# Designing a minibinder against endonuclease YncB

The target was endonuclease YncB (thermonuclease family) from Acetobacteraceae.

Target sequence: MGSAPRNPEWRADAPDVRVLDGDTLRLGERTLRLYGLDAPERGQQCVTPAGQTYDCGGAAAAALAQLVAERAVTCRLHGRDRFGRALGVCQAEGVELNASLVSAGWALADGSRQPALVPLEAAARARQNGLWAGGFTPPAHWRSGR

Starting binder sequence: MFVQEYIKILGKNYAIVLDTERETATIAIPNEEGGFSFFTGKIDSPVYVEADGKKFRVDWSYDPETDKLTFELEEI

The two are predicted to dock like this:
């Protein structure tokens, strides 16, 4: 009756969870990025269906905060990014944060890392959820153009 | 940086995120279509919010010394 090693898990109780960006959390003293997706950066602006600019970095962060909803957060780690920050797949007491954010249209799927998120992005795009309701520069593209 | 707090409207909590450099606050409210309605405003201006079919005025302030976002809620 053997078991395989599991990915490490990080957990923080609700008072110790902070949203740093639309795809980045602080869990106590530790920083974690949501694995397999990319959300608008802080300061990033997007375009509404009516052609007005809006703070989509703020909207993405607010969407993540609402999904967290003062719950404890548990993340299964998936390595580190190129800057050494932990990457993870997270849930807030049963709410899958990575999947929910993509489904709500507030993050783009990275299909090379998380193929399961690709259909969720396609559905969000078809329903014009979140970013898909208007215009936006993909977050990676926005970062390179700074 | 973002500072987050939660505002209670009719017994339900909704997230508020303040961008301290832009001095704007955004409230996310789940809508019936599976997404979020967003209400954004400058910290020194009230924001008018609809939740559960009722309208509210939200006044807020931010203390950069403590990173505390405070607010007052009034049904209109």
């Amino acid at each position: 009756m053997g078991s395989a090693p599991r990915n490490p898990e990080w957990r923080a109780d609700a008072p110790d969870v902070r949203v740093l960006d639309g795809d980045t959390l602080r869990l106590g003293e530790r920083t974690l990025r949501l694995y397999g997706l990319d959300a608008p950066e802080r300061g990033q602006q997007c375009v509404t269906p009516a052609g007005q600019t809006y703070d989509c970095g703020g909207a993405a962060a607010a969407a993540l905060a609402q999904l967290v909803a003062e719950r404890a957060v548990t993340c299964r780690l998936h390595g580190r990014d190129r800057f050494g920050r932990a990457l993870g797949v997270c849930q807030a007491e049963g709410v899958e944060l990575n999947a929910s954010l993509v489904s709500a249209g507030w993050a783009l799927a990275d299909g090379s890392r998380q193929p399961a998120l690709v259909p969720l992005e396609a559905a969000a795009r078809a329903r014009q959820n979140g970013l898909w309701a208007g215009g936006f520069t993909p977050p990676a593209h926005w970062r390179s153009g700074r | 940086m973002f500072v987050q707090e939660y505002i209670k409207i009719l017994g339900k909590n909704y997230a508020i995120v303040l961008d301290t450099e832009r001095e704007t606050a955004t409230i996310a409210i789940p809508n019936e279509e599976g997404g979020f309605s967003f209400f954004t405003g400058k910290i020194d201006s009230p924001v008018y919010v609809e939740a559960d079919g009722k309208k509210f005025r939200v006044d807020w302030s931010y203390d950069p010394e403590t990173d505390k976002l405070t607010f007052e809620l009034e049904e209109i």

All structures and effects on binding described here came from computational prediction, not from laboratory measurement.

## The binder's strands and the target helix

The first candidate carried A15→V on binder strand 2, and its predicted affinity was lower than that of the starting design. Alanine had rested against A65 and Q66 of a target helix, whereas valine packed only against A65. Binder Y6 also lost its hold on target A65, suggesting that the branched side chain disturbed a close fit. The starting design remained the incumbent.

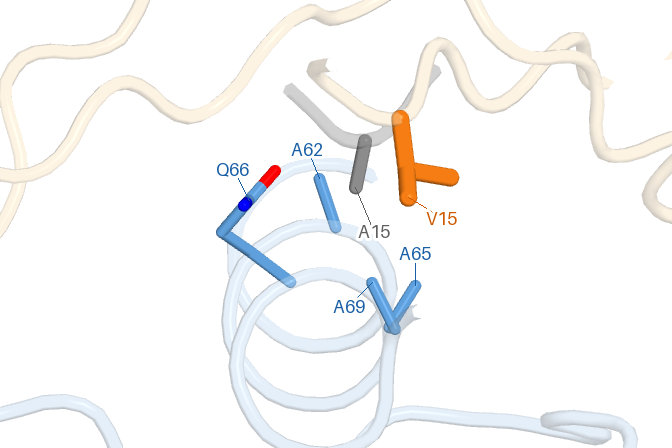
A15→V beside target A62, A65, Q66 and A69, with the old side chain gray, the new one orange and target residues blue. The close-ups each come from a single predicted structure, whose polar contacts are dashed; the description keeps to bonds found in a majority of the models.

Predicted binding by the F36→I candidate surpassed that of the incumbent. On strand 4, isoleucine kept the ring's contacts with target A63, L67 and A104, gave up Q66, and added a hydrogen bond from its backbone to target W106. A more compact hydrophobic group may have let the strand settle closer. This candidate became the incumbent.

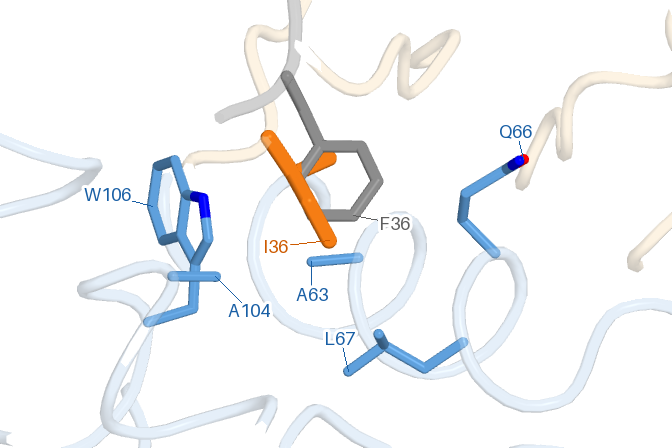
F36→I among target A63, Q66, L67, A104 and W106.

With F2→Y, the incumbent was expected to be roughly matched as a binder. Both strand 1 rings lay against target L20, D21, R42, G58 and A61. Tyrosine gained hydrogen bonds to the target backbone at G57 and G58 but lost a backbone hydrogen bond to target R18, apparently an even exchange. The incumbent kept F2.

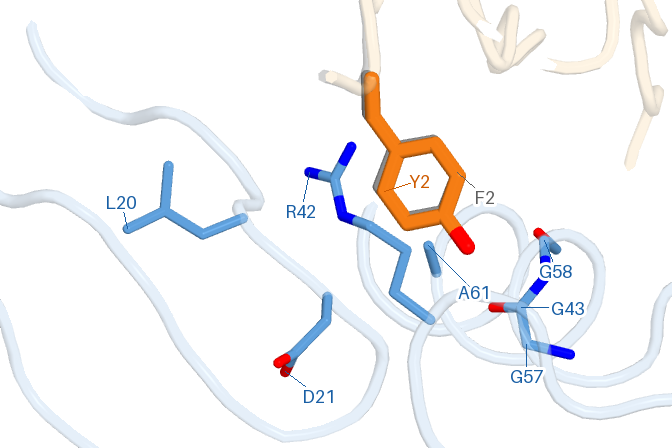
F2→Y near target L20, D21, R42, G57, G58 and A61.

Judged against the incumbent, D19→L/E21→K/P30→I conferred greatly diminished predicted binding, and the complex could not be modelled reliably. Binder D19 and E21 had formed salt bridges with target R42, while binder P30 had touched target Q66. Removing the acids and placing lysine near arginine plausibly hurt, although no replacement was tested alone.

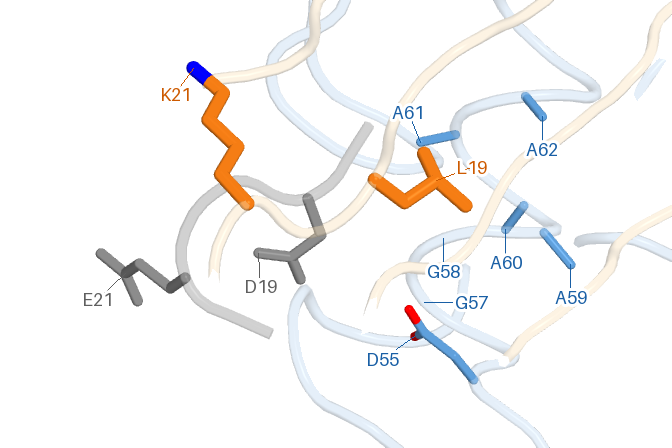
D19→L/E21→K superimposed on the earlier design's pose, near target D55 and G57 to A62.

Candidate I36→Y was predicted to be strongly affinity-lowering. Tyrosine regained target Q66 but lost L67 and the backbone hydrogen bond to W106. Neither aromatic residue at this strand 4 position made that bond, which suggested that a ring fitted less well than isoleucine.

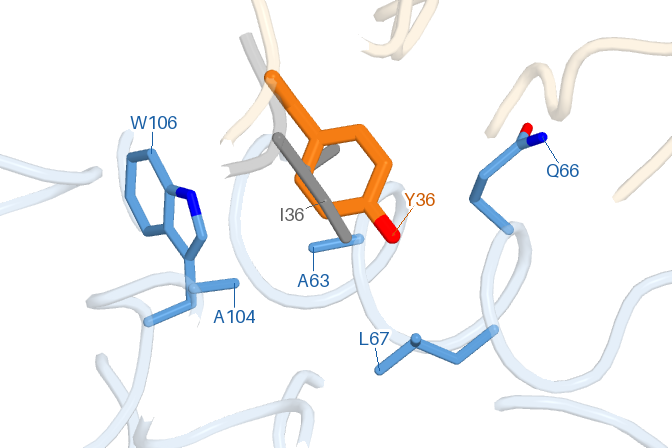
I36→Y beside target A63, Q66, L67, A104 and W106.

When A28→L was set against the incumbent, its computed binding was far inferior. The strand 3 alanine had faced target A62 and Q66, but with leucine no dependable placement emerged. The gap between sheet and helix probably left little room beyond a methyl group.

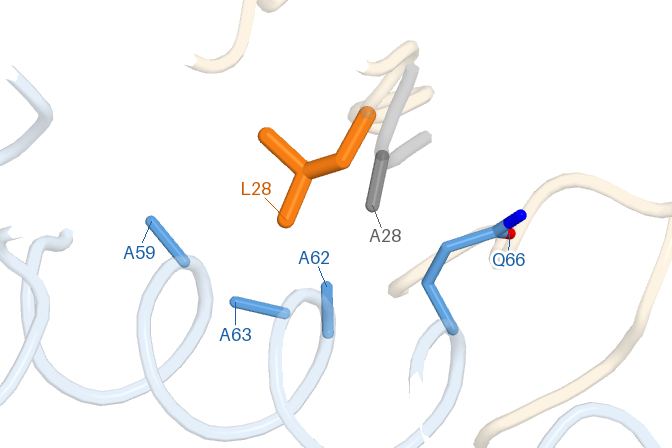
A28→L facing target A59, A62, A63 and Q66.

Once I36→T was in the sequence, predicted affinity was much lower. Threonine lost the packing against target A63, L67 and A104 and only grazed W106. It branches like isoleucine but is shorter and polar, so this patch appeared to need sufficient hydrophobic bulk as well as a suitable shape.

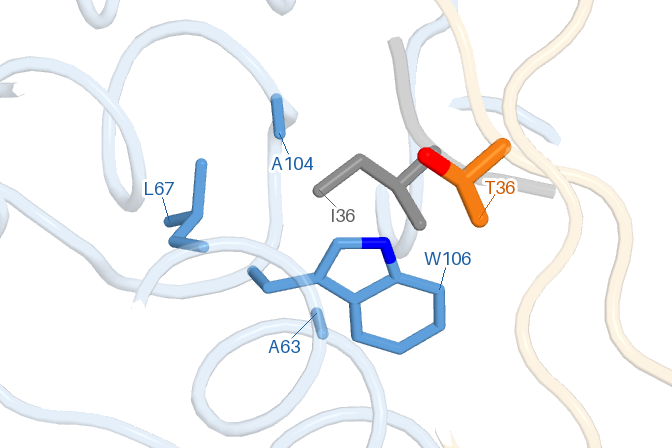
I36→T near target A63, L67, A104 and W106.

Modelled binding by Y6→R/Y14→Q/R22→H trailed far behind that of the incumbent. On strand 1, R6 retained target A69 and E70 but no longer packed against A65. Binder Q14 gained a hydrogen bond to target Q66 as binder N13 lost its own. H22 touched target R42 and G43 without arginine's hydrogen bond to the G43 backbone. The individual costs could not be separated.

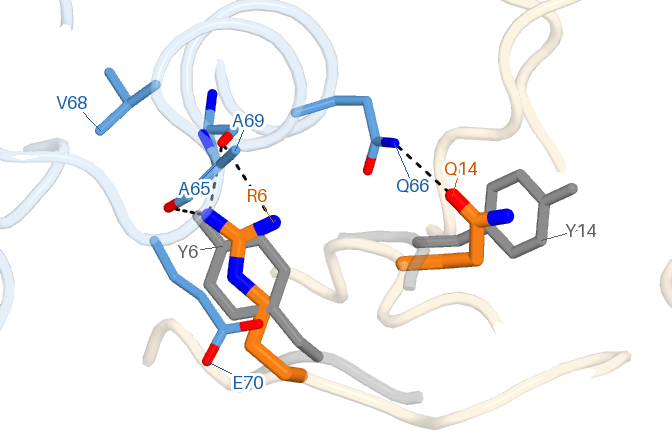
Y6→R/Y14→Q beside target A65, Q66, A69 and E70.

With A28→Y, the incumbent was predicted to remain much the better binder. Tyrosine reached beyond target A62 and Q66 to A63 and W106, hydrogen bonding to the latter. However, binder I36 lost target A63 and L67. As with leucine, extra bulk seemed to intrude, here at the expense of a neighbor's contacts.

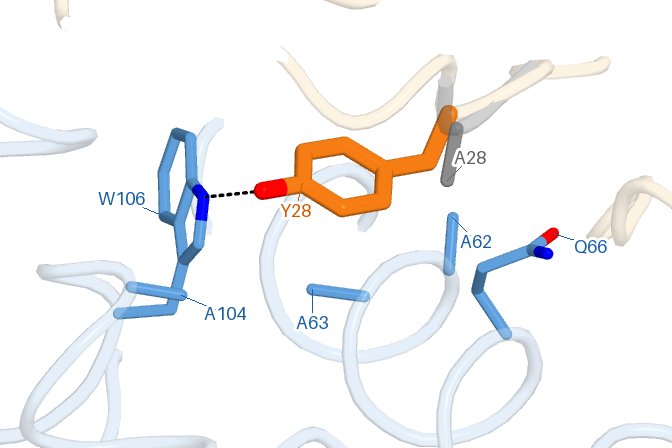
A28→Y among target A62, A63, Q66, A104 and W106.

## The rim and its loops

Relative to the incumbent, M1→W/Y6→F/G34→F conferred sharply diminished computed binding. Lacking the hydroxyl, F6 lost both the hydrogen bond and the packing at target A65. The W1 backbone bonded to target R42, but binder E21 lost its salt bridge to that residue. F34, like the glycine before it, only skimmed the target. The lost polar interactions may have contributed, but no replacement was isolated.

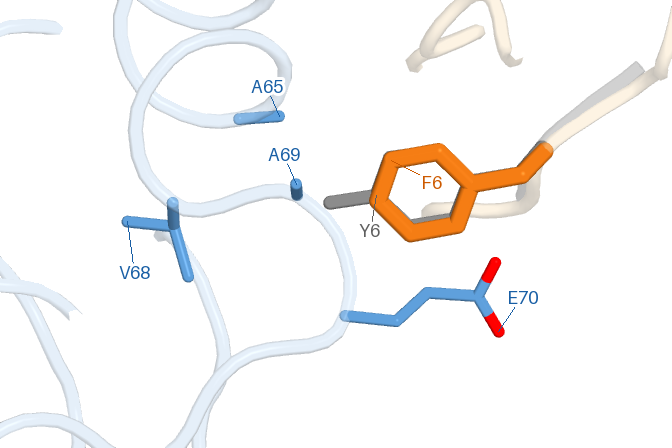
Y6→F near target A65, V68, A69 and E70.

Candidate E33→A was predicted to be affinity-enhancing and became the incumbent, retaining I36. This binder loop position made only glancing contact with target R127 and N129 before and after, so the contacts did not explain the gain.

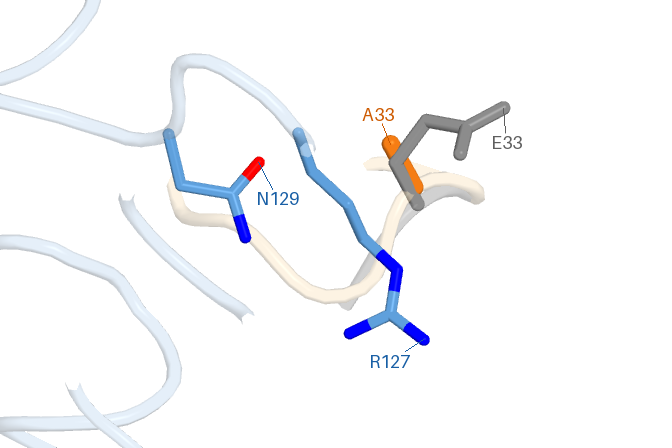
E33→A beside target R127 and N129.

## The surface around target A61 and R42

Set against the new incumbent, V17→S showed far inferior predicted binding. On binder strand 2, serine still touched target A61 and A62, although binder F2 lost target L20. The contacts changed little; a hydroxyl against nonpolar alanines may have been a poor substitute for valine's methyl groups.

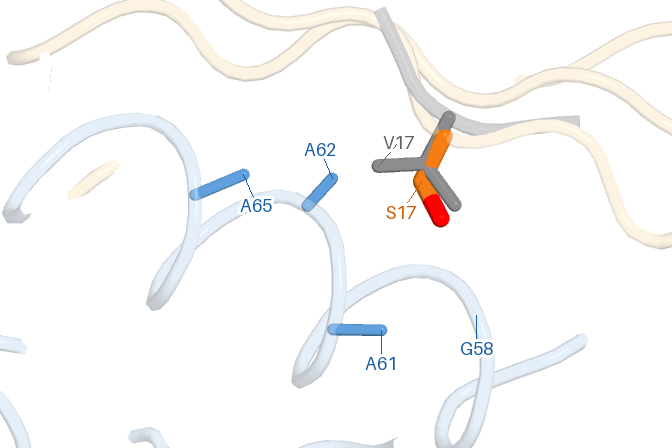
Binder V17→S facing target G58, A61, A62 and A65.

Once F2→E was introduced, expected affinity fell steeply. Glutamate formed a salt bridge with target R42 but surrendered the ring's packing against target L20, D21, G58 and A61. The charge pair apparently could not compensate for that broad surface.

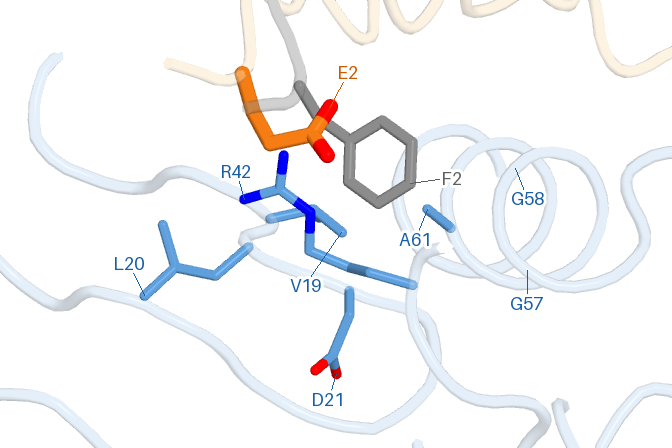
F2→E near target L20, D21, R42, G58 and A61.

Predicted binding by F2→Y/N13→L/F38→L fell far short of the incumbent's. Y2 bonded to the target G58 backbone but left L20. L13 exchanged a hydrogen bond to target E70 for packing against A69 and E70, and L38 on strand 4 lost target Y54. Because F2→Y alone had been about neutral earlier, the other replacements were the likelier causes.

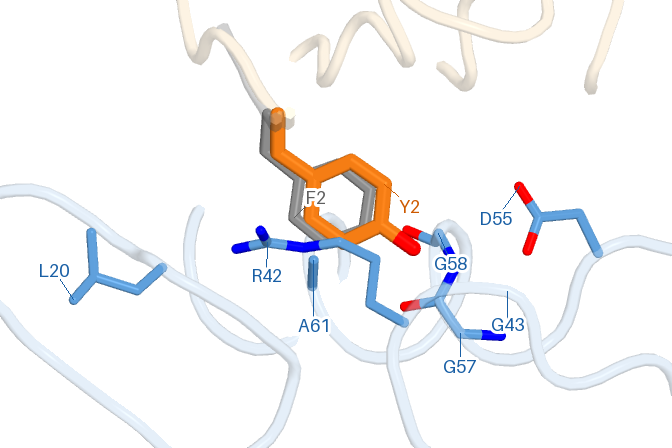
F2→Y beside target L20, R42, G57, G58 and A61.

With F2→R, the incumbent was expected to be the better binder. Arginine formed a salt bridge with target D21 and a hydrogen bond to the L20 backbone, but packed only against A61 and approached the positively charged R42. This part of the target seemed to prefer a ring to either charge.

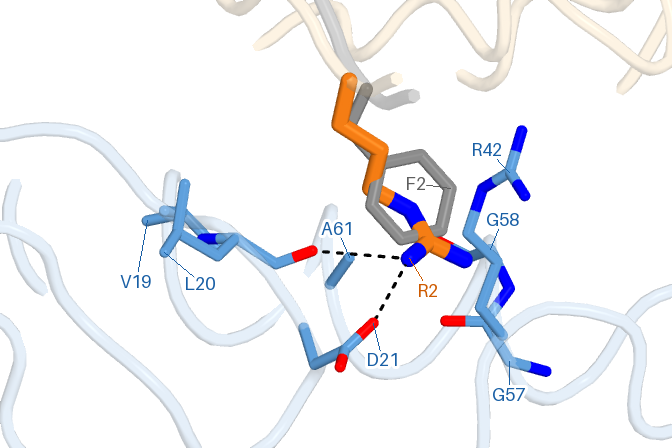
F2→R among target L20, D21, R42 and A61.

## The outer strands and their neighbors

Judged against the incumbent, Y6→R/D19→T/F38→L conferred much weaker predicted binding, with no trustworthy bound arrangement. Binder Y6 had covered target A65, A69 and E70, and binder F38 had covered target Y54, A59 and W106. Losing both rings may have outweighed any relief from removing binder D19's negative charge near target D55.

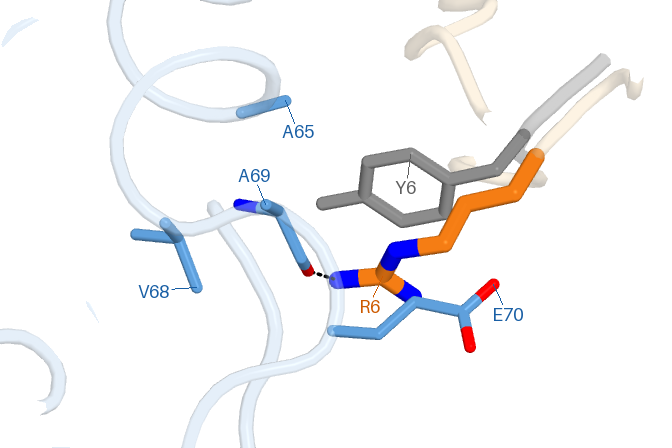
Y6→R near target A65, V68, A69 and E70.

Candidate M1→R/F2→Y/Y14→S was computed to be affinity-enhancing and became the incumbent. Y2 preserved the ring's packing and added a hydrogen bond to the target G57 backbone, while binder Q4 gained one to the target V17 backbone. Yet R1 sat near the like charge of target R18, S14 scarcely reached target Q66, and binder Y6 and N13 lost hydrogen bonds to target A65 and E70, respectively. Since F2→Y alone had brought no clear benefit, the gain could be assigned only to the combination.

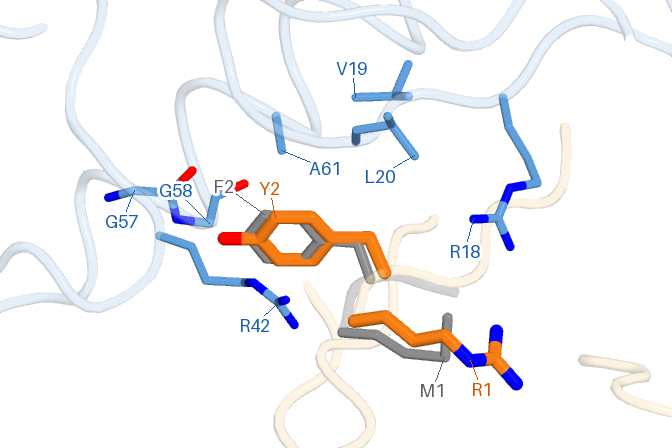
M1→R/F2→Y beside target R18, L20, R42, G57, G58 and A61.

When F38→I was set against this incumbent, its modelled binding was inferior. Isoleucine kept target A59 and W106 but, like leucine, missed Y54. Binder I36 also lost its backbone hydrogen bond to target W106. The reach of phenylalanine probably helped to seat strand 4.

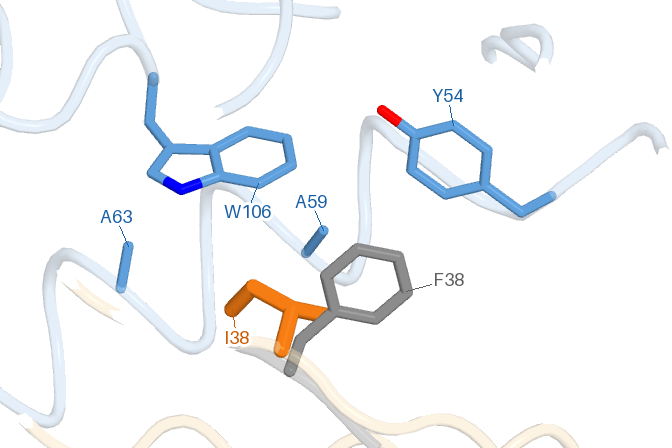
F38→I near target Y54, A59, A63 and W106.

Once R1→Q/Q4→L/D19→S was in place, predicted affinity was far lower, and the binder could not be positioned with confidence. The replacements removed like charges near target R18 and D55, but also the Q4 amide that had bonded to the backbone of target V17 and V19. Leucine's side chain cannot make such bonds, a plausible cause that was not tested separately.

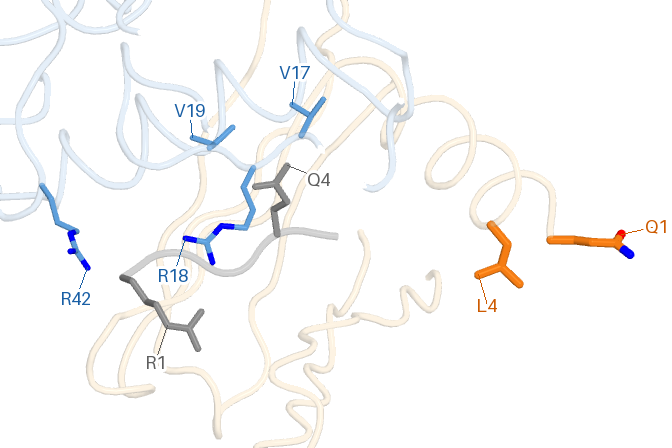
R1→Q/Q4→L superimposed on the earlier design's pose, near target V17, R18, V19 and R42.

## The interface as a whole

The best design carried M1→R/F2→Y/Y14→S/E33→A/F36→I. It was predicted to bind far better than the starting design, through a confidently modelled interface.

Final binder sequence: RYVQEYIKILGKNSAIVLDTERETATIAIPNEAGGISFFTGKIDSPVYVEADGKKFRVDWSYDPETDKLTFELEEI

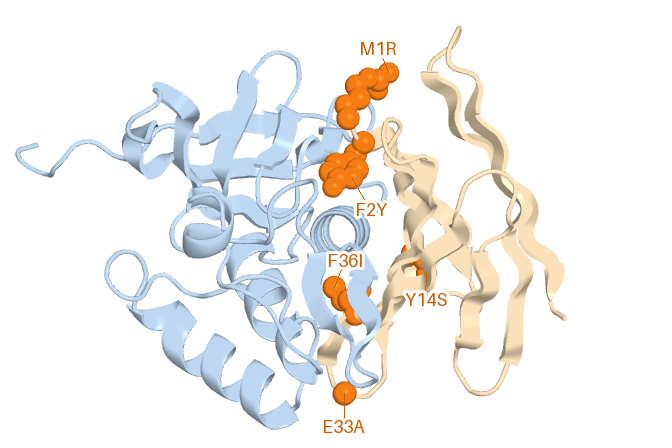
The final complex, with the target pale blue, the binder pale orange and side chains differing from the start as orange spheres.

The predictions favored a sheet fitted closely against the target's alanine-rich helix, with alanine at binder positions 15 and 28 and nonpolar valine at 17. Around this center, they favored an aromatic ring at position 2 against target L20, R42 and A61, isoleucine at 36 against target L67 and A104, and phenylalanine at 38 reaching target Y54. Combined replacements gave less direct support for keeping binder Q4 and Y6, which bonded to the target backbone, and E21, which paired with target R42. Every candidate that replaced binder D19 also fared poorly, though none isolated it.

The changes to avoid, according to the predictions, were extra bulk at binder positions 15 and 28, small polar groups at 17 and 36, a ring at 36, a shorter aliphatic group at 38, and either charge at 2. New hydrogen bonds or salt bridges at positions 2 and 28 did not appear to repay the packing they displaced.